# Designing a minibinder against a putative sensory transduction regulator

The target is a putative sensory transduction regulator from Micrococcales.

Target sequence: MAFWTRDSRRGPSEEPDGAGQEPSAGPALSPLDLPDEHPTTTDPAVFPRPVSIDRVAEDLRRRGAGFSVADRTGELTTLWGTRSFVLSTLGDPPTILQVRGQWNREASIYHLDDILAFCNDWNMQRFWPKCYAQVRDDGAVLVRAENAYDLHAGINDAQLNQLVSSAFATTATFFAGLDARFPDPLLEAGA

Starting binder sequence: MISRRERRLLIRNLKFFFRVYFEENGDNEGYERFISKLRSMSDDELEAFFKHIQNGGSLRELLR

Predicted complex (target, then binder):
């Protein structure tokens, strides 16, 4: 089976571990002592800083991900794999990062009860993502999944990169489970 | 070249992505125009369109 969806599942950029341990040398009384060494490997990119939507956008840029910025809200929309994600920050100043994925399918209303049961079972067994169904006026059943992170203590760039990657991956795991439970008619032979 | 099934999957995935995009911008009319355009694209146009998105291309430029 060949479908194009696999190209966008490339992993996030690897984060370097920032700090090395400083080897310490005791002072020597010799007049030929080496200069004092104060190796401080403090990297501003590894210190926790407040979350902001601009930092989330920069993380997406560093991973080579395309995104759009909503004109009214500043929220970011991106395509990761075959799935759409909306990334937003909440609070003034922002302290919460929210990542919402949407299923790239819709179901018939006749599946609503089974989809609700699947979502409820997931939510009871997992803290994140929180998933839910919505019924559109034409009877189509949409499914979304959201991660929310309290970043009151701040986050550094490496942590933010890993958090966004984890949100994408865990949401993809949920949707893969949904796909397995509700087989995709387009993947059936003769479709 | 893509198969008919692959084309249908690609169109579906783009349809759901751009539904989110237009919802976030409050532009349902834009979505309907986009869907009509999407259905008329050749296989080569669809693949180039998707690659532009994957490579971080501007969605506003694509939709002008």
């Amino acid at each position: 089976m060949a479908f194009w969806t696999r190209d966008s599942r490339r992993g996030p950029s690897e984060e370097p571990d920032g700090a090395g341990q400083e080897p310490s040398a005791g002072p020597a009384l010799s007049p030929l002592d080496l200069p004092d060494e104060h190796p401080t490997t403090t990297d501003p990119a590894v210190f926790p800083r407040p979350v902001s939507i601009d930092r989330v956008a920069e993380d997406l840029r560093r991973r080579g991900a395309g995104f759009s910025v909503a004109d009214r809200t500043g929220e970011l929309t991106t395509l990761w794999g075959t799935r759409s994600f909306v990334l937003s920050t909440l609070g003034d100043p922002p302290t919460i990062l929210q990542v919402r994925g949407q299923w790239n399918r819709e179901a018939s209303i006749y599946h609503l009860d089974d989809i609700l049961a699947f979502c409820n079972d997931w939510n009871m067994q997992r803290f994140w993502p929180k998933c839910y169904a919505q019924v559109r006026d034409d009877g189509a059943v949409l499914v979304r999944a959201e991660n929310a992170y309290d970043l009151h203590a701040g986050i550094n760039d490496a942590q933010l990169n890993q958090l966004v990657s984890s949100a994408f991956a865990t949401t993809a795991t949920f949707f893969a489970g949904l796909d397995a439970r509700f087989p995709d008619p387009l993947l059936e032979a003769g479709a | 070249m893509i198969s008919r099934r692959e084309r249908r999957l690609l169109i579906r995935n783009l349809k759901f992505f751009f539904r989110v995009y237009f919802e976030e911008n409050g532009d349902n009319e834009g979505y309907e125009r986009f869907i009509s355009k999407l259905r008329s694209m050749s296989d080569d146009e669809l693949e180039a369109f998707f690659k532009h998105i994957q490579n971080g291309g501007s969605l506003r430029e694509l939709l002008r």

All structures and binding effects here are computational predictions, not experimental measurements.

## N13I

N13, on binder helix 1, rests against target W4 and hydrogen-bonds to target N104. N13I is predicted to be a large gain for binding and becomes the current lead. Isoleucine instead meets target L79 and T82, whose nonpolar surfaces probably suit it better than they would an amide.

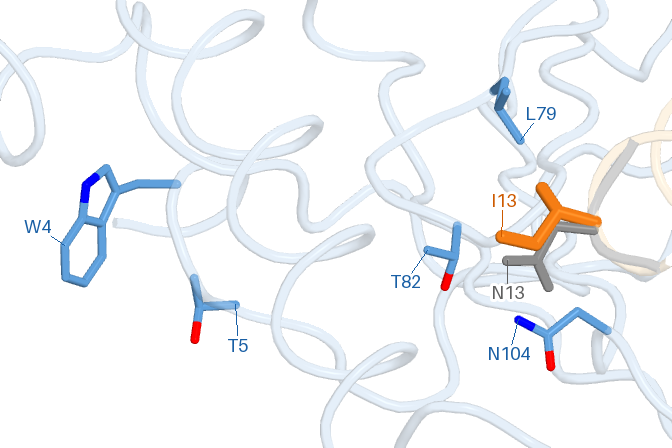
N13I near target W4, L79, T82 and N104, with the old side chain gray, the new one orange and the target blue. The close-ups each come from a single predicted structure, whose polar contacts are dashed; a bond that most other predictions lack is treated as absent in the text.

## R12K and F16K

On helix 1, R12 forms a salt bridge with target D184 and touches target L186 and the like-charged R105. F16 covers target N104, R105 and E106. With both replaced by lysine, binding is expected to fall sharply, so the lead stands. No reliable bound arrangement emerges. Extra positive charge near target R105 may be repelled, but the replacements cannot be judged separately.

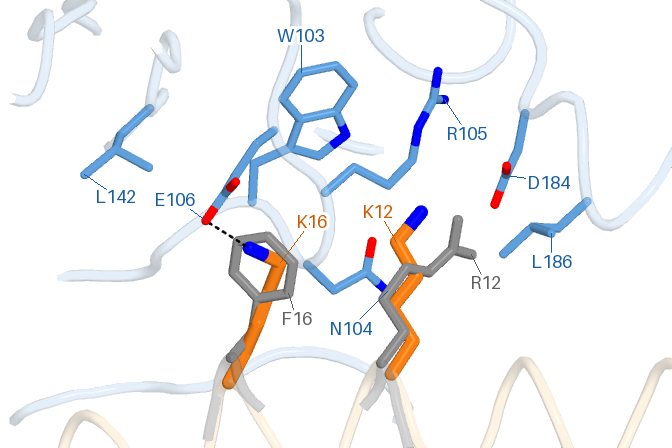
R12K and F16K near target N104, R105, E106 and D184.

## R19A and E24D

Further along helix 1, R19 presses against the similarly positive target R136. E24 touches target V86 and pairs with target R100, close to the target's acidic E75. Carrying R19A and E24D, the binder is predicted to attach less firmly, and the lead stays. A19 makes no lasting contact. D24 touches target A70 and hydrogen-bonds to target T77, but keeps the like-charged neighbor while losing the salt bridge, plausibly a poor exchange.

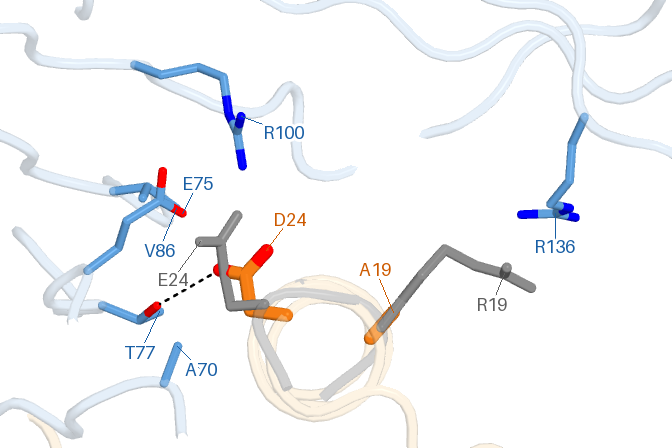
R19A and E24D near target E75, T77, R100 and R136.

## F17I and E23D

F17 of helix 1 spans target strand residues T77, T78, L79 and S84, while E23 pairs with target R144. Carrying F17I and E23D, the modelled complex appears much less stable than the current lead. The binder shifts, I17 retains only target L79, and D23 has no steady partner. Both side chains may lack the necessary reach.

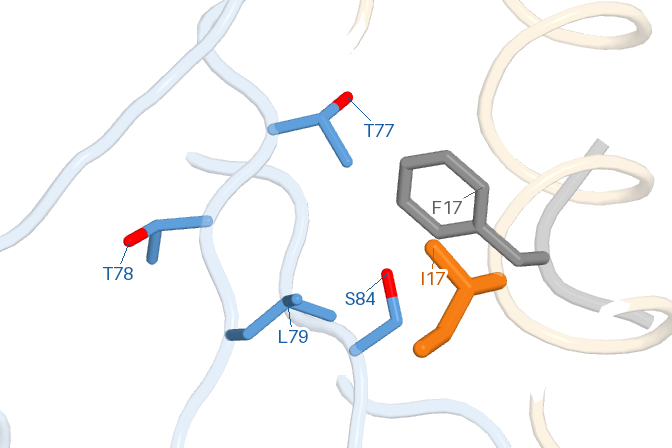
F17I near target T77, T78, L79 and S84.

## L9I and F50V

L9 of helix 1 touches target L186 and L187, and F50 of helix 3 touches target L79. For the L9I and F50V mutant, predicted association is disfavored relative to the current lead. I9 keeps only target L186, and V50 falls out of regular contact. Less nonpolar surface is probably buried.

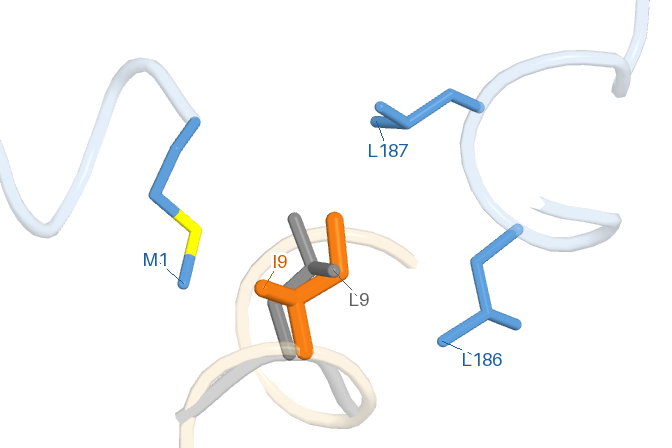
L9I near target L186 and L187, with the old binder superimposed on the new pose.

## L9E and Q54T

Binder L9 lies against target L186 and L187, whereas Q54 of helix 3 only grazes target G64 and G81. L9E with Q54T is a large predicted loss for binding. E9 retains target L187, and T54 remains marginal. Placing a charge against leucine is the likelier cost, although this mutant does not isolate it.

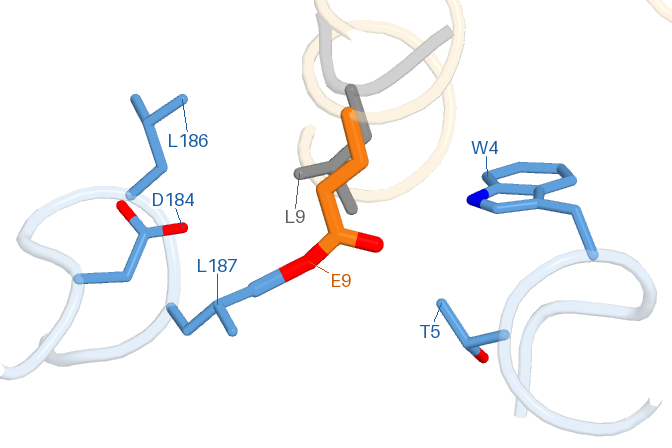
L9E near target D184, L186 and L187.

## R12Y and E24D

Binder R12 and E24 form salt bridges with target D184 and R100, respectively. Once R12Y and E24D are introduced, binding is expected to decrease greatly relative to the current lead. The binder cannot be placed with confidence. Giving up both charge pairings without compensation is one possible explanation.

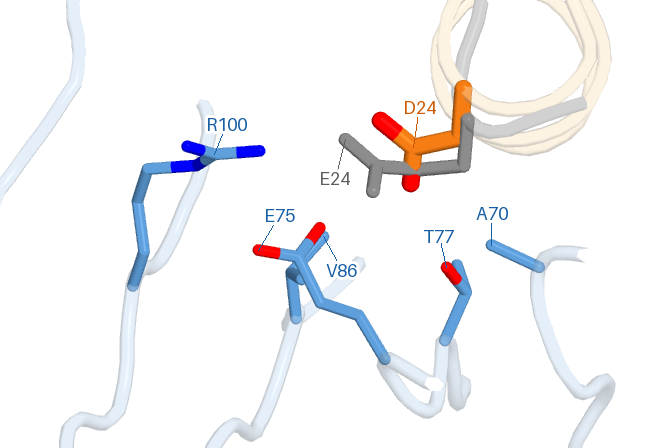
E24D near target E75, V86 and R100.

## R12Q and F16N

Binder R12 pairs with target D184 beside target R105, and F16 lies across the target's N104 to E106 loop. Carrying R12Q and F16N, the binder is predicted to attach more firmly, making this mutant the current lead.

Q12 hydrogen-bonds to target D184 and touches target N104 and R105. N16 hydrogen-bonds to the target backbone at Q102 and W103, and to the Q102 and N104 side chains. Binder L9 and I13 lose target L186 and L79, respectively. Reduced repulsion and a better polar match probably outweigh that lost packing, though neither replacement can be credited alone.

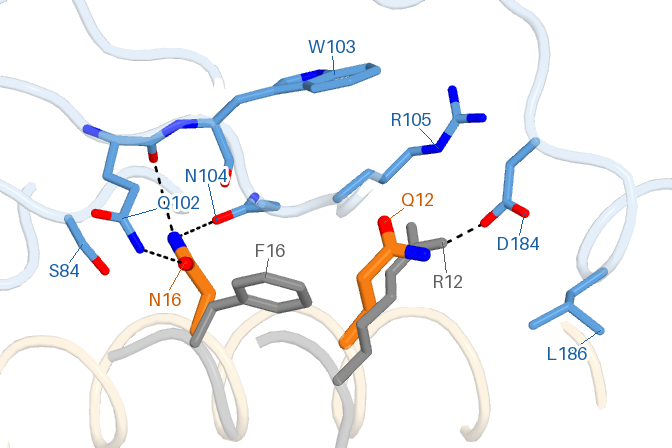
R12Q and F16N near target Q102, W103, N104, R105 and D184.

## I13F and N16D

Binder I13 now touches target T82, while N16 bonds to target Q102 through N104. Carrying I13F and N16D, the computed complex appears far less stable than the current lead. Its geometry is uncertain. Phenylalanine may be too bulky, and charged aspartate cannot donate hydrogen bonds as an amide does.

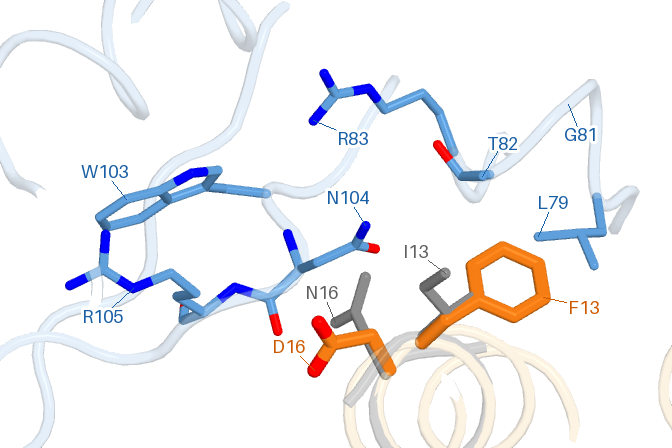
I13F and N16D superimposed on the earlier pose, near target L79, T82, W103 and N104.

## Y21N and F50V

Y21 of helix 1 rests on target S68, and binder F50 on target L79. With Y21N and F50V, predicted association is strongly disfavored relative to the current lead. N21 only brushes target S68 and A70, and V50 lacks a stable contact. The binder moves, separating its E24 from target V86 and R100. The aromatic rings may help hold it in position.

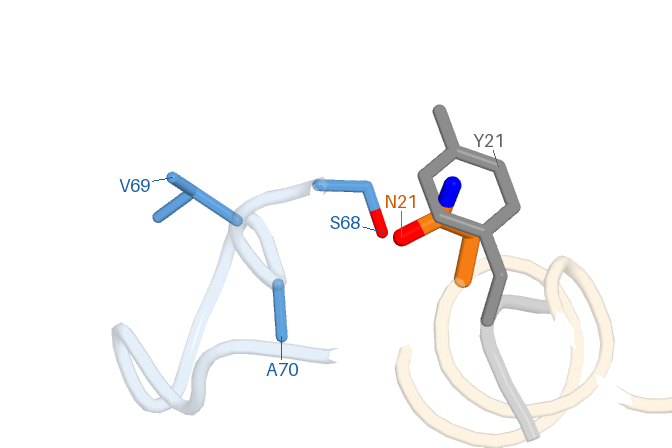
Y21N near target S68, V69 and A70, with the old binder superimposed on the new pose.

## F17Y and I53T

Binder F17 covers target T77 through L79, and I53 of helix 3 also meets target L79. F17Y with I53T is a predicted loss for binding. Y17 keeps its packing and adds hydrogen bonds to target S68 and the target T77 backbone, but T53 scarcely reaches target L79 and the binder shifts. The new bonds apparently do not repay the packing lost elsewhere.

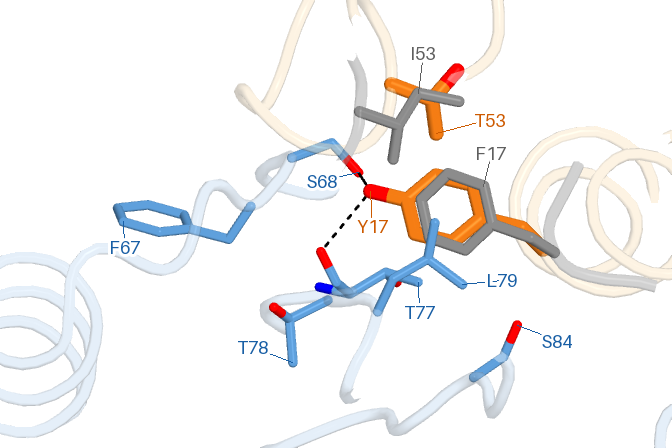
F17Y and I53T near target S68, T77, T78 and L79.

## R8Y and L59M

R8 of helix 1 lies against target L186 and L187, while L59 of helix 4 skims target S68. With R8Y and L59M, binding is expected to drop steeply relative to the current lead. Y8 keeps those leucines and hydrogen-bonds to target D184, M59 settles against target S68, and the binder moves. These contacts do not explain the loss.

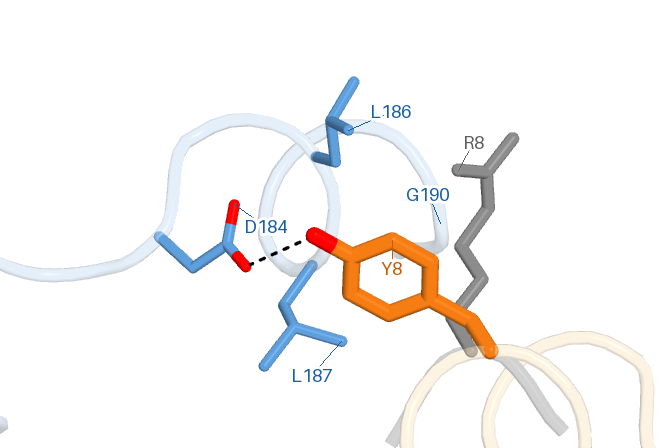
R8Y near target D184, L186 and L187.

## R19N and N25D

Binder R19 now pairs with target E106 near target R136, and N25 of helix 1 hydrogen-bonds to the target D71 backbone. Carrying R19N and N25D, the binder is predicted to attach much less firmly. N19 bonds to target Q102, and D25 to the target backbone at D71 and R72. The binder shifts and its N16 loses bonds to target Q102 and N104, which may contribute.

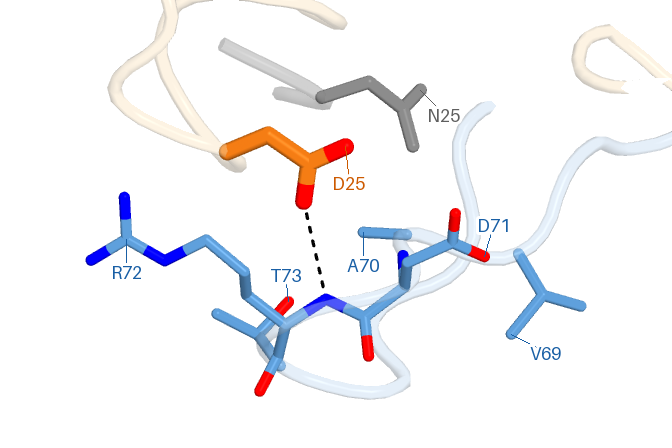
N25D near target A70, D71 and R72.

## N25D

Here only binder N25, with its bond to the target D71 backbone, is replaced. Carrying N25D, the modelled complex appears far less stable than the current lead. No dependable pose is found. This replacement is thus damaging by itself, perhaps because it brings negative charge toward target D71.

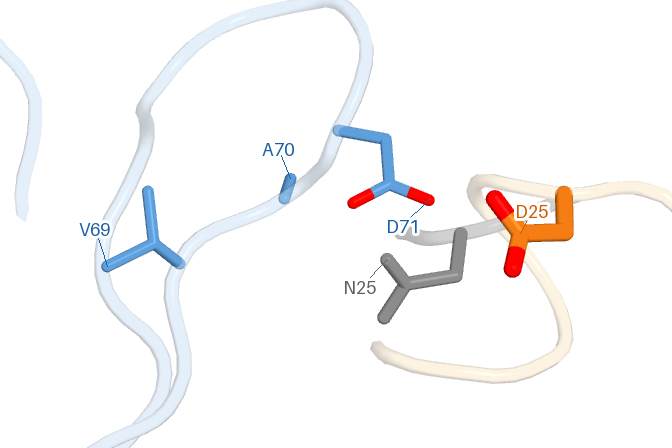
N25D superimposed on the earlier pose, near target V69, A70 and D71.

## N25W

N25W exchanges the amide bonded to target D71 for a large, uncharged ring system. For this mutant, predicted association is heavily disfavored relative to the current lead. Its contacts cannot be trusted, but the result suggests that size or hydrogen bonding matters here as well as charge.

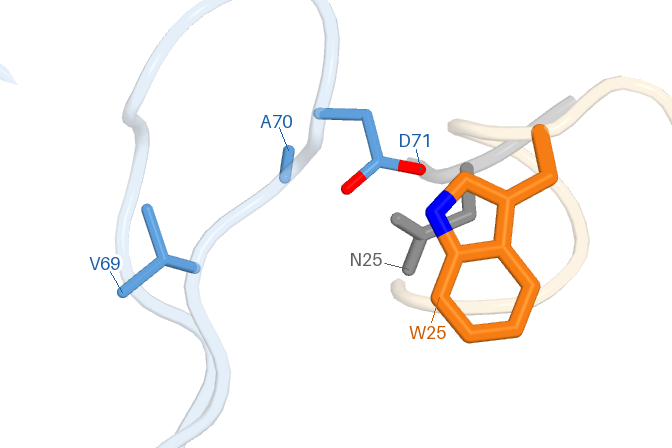
N25W superimposed on the earlier pose, near target V69, A70 and D71.

## R5W and N25Y

R5 of helix 1 touches target L187 and bonds to its backbone, while N25 bonds to that of target D71. R5W with N25Y is a large predicted loss for binding. The binder's placement is unresolved. Another ring may fit poorly at position 25, although R5W could also contribute.

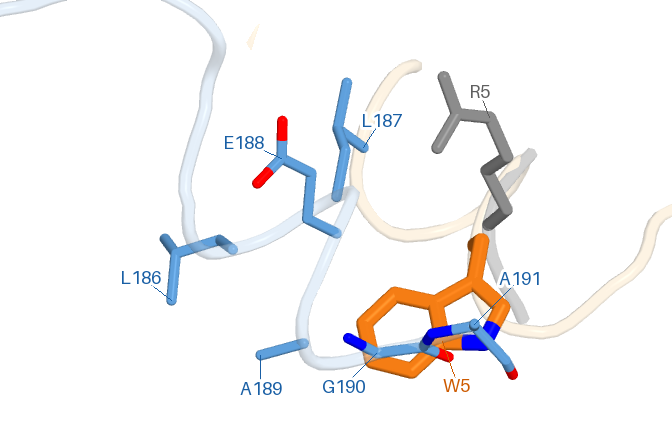
R5W superimposed on the earlier pose, near target L186, L187 and E188.

## R19H and E24S

Binder R19 and E24 pair with target E106 and R100, but sit near like charges on target R136 and E75, respectively. Once R19H and E24S are introduced, binding is expected to increase, and this mutant becomes the current lead.

H19 hydrogen-bonds to target Q102 and R136, and S24 to target E75. The binder shifts so that its K15 pairs with target E106 and its E23 with target R100. Together, the replacements probably relieve repulsion while neighbors take over the salt bridges, a compensation not seen with R19A and E24D.

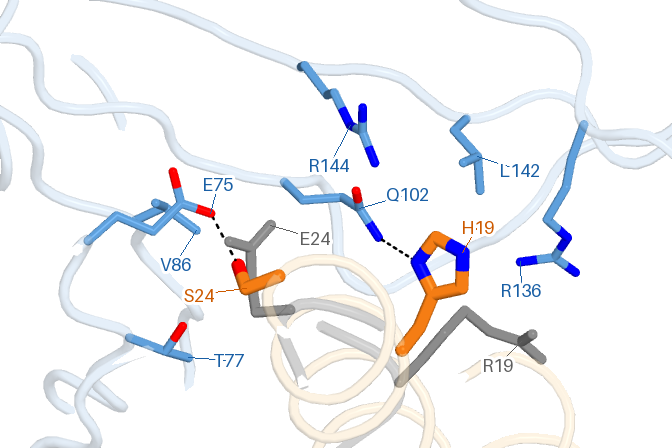
R19H and E24S near target E75, Q102 and R136.

## L9M and Q12N

Binder L9 now touches target F3 and L187, while Q12 rests on target R105 and bonds to target D184. Carrying L9M and Q12N, the binder is predicted to attach less firmly, so the lead stands. M9 keeps only target L187, and N12 merely grazes target N104 and R105. The shorter amide probably cannot reach target D184, and the lost aromatic contact may add to the cost.

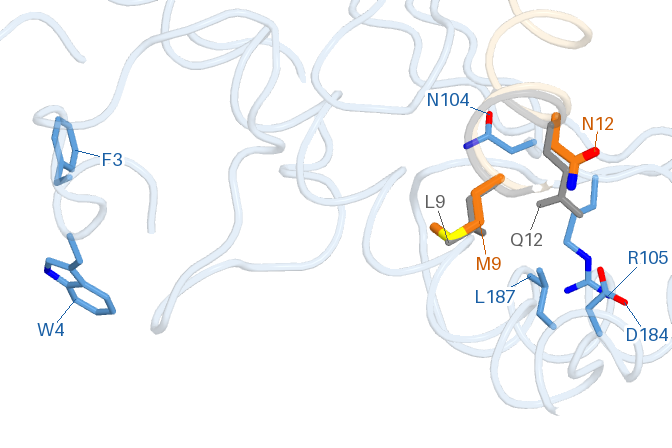
L9M and Q12N near target F3, R105, D184 and L187.

## The final design

The best design carries R12Q, N13I, F16N, R19H and E24S. It is predicted to bind far better than the start, and its interface is modelled with confidence.

Final binder sequence: MISRRERRLLIQILKNFFHVYFESNGDNEGYERFISKLRSMSDDELEAFFKHIQNGGSLRELLR

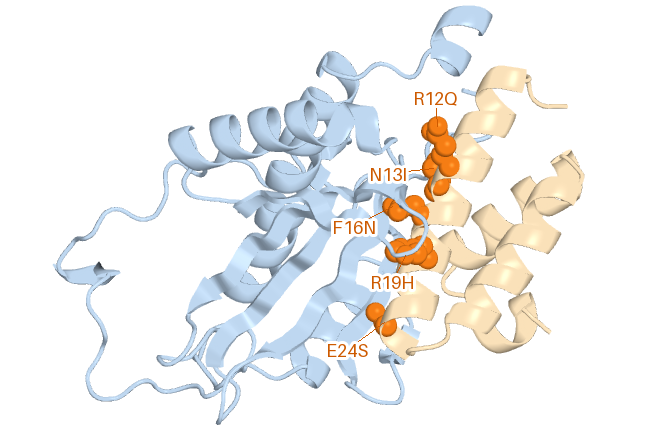
The final complex, with the target pale blue, the binder pale orange and side chains that differ from the start as orange spheres.

## What this target wants from a binder

Binder helix 1 carries most of the interface. The predictions favor nonpolar packing by L9 against target F3 and L187, by I13 against target L79 and T82, and by F17 across target T77 through L79. N13I is the only gain traced to a single replacement. Binder Y21, F50 and I53 extend this surface, and mutants that shrink them fare worse, though always with a second replacement present.

Where the target is polar, the predictions favor neutral side chains that hydrogen-bond at the proper reach: Q12 for target D184, N16 for target Q102 through N104, H19 for target Q102 and R136, S24 for target E75, and N25 for the target D71 backbone. Charge appears better placed on binder K15, E23 and R60, which meet opposite charges on the target.

The predictions argue against like charges facing each other, charge at binder positions 9 and 16, aspartate or large rings at 25, and giving up salt bridges without a substitute. Added hydrogen bonds are no guarantee of a predicted gain, so each replacement is best judged by what happens across the whole interface.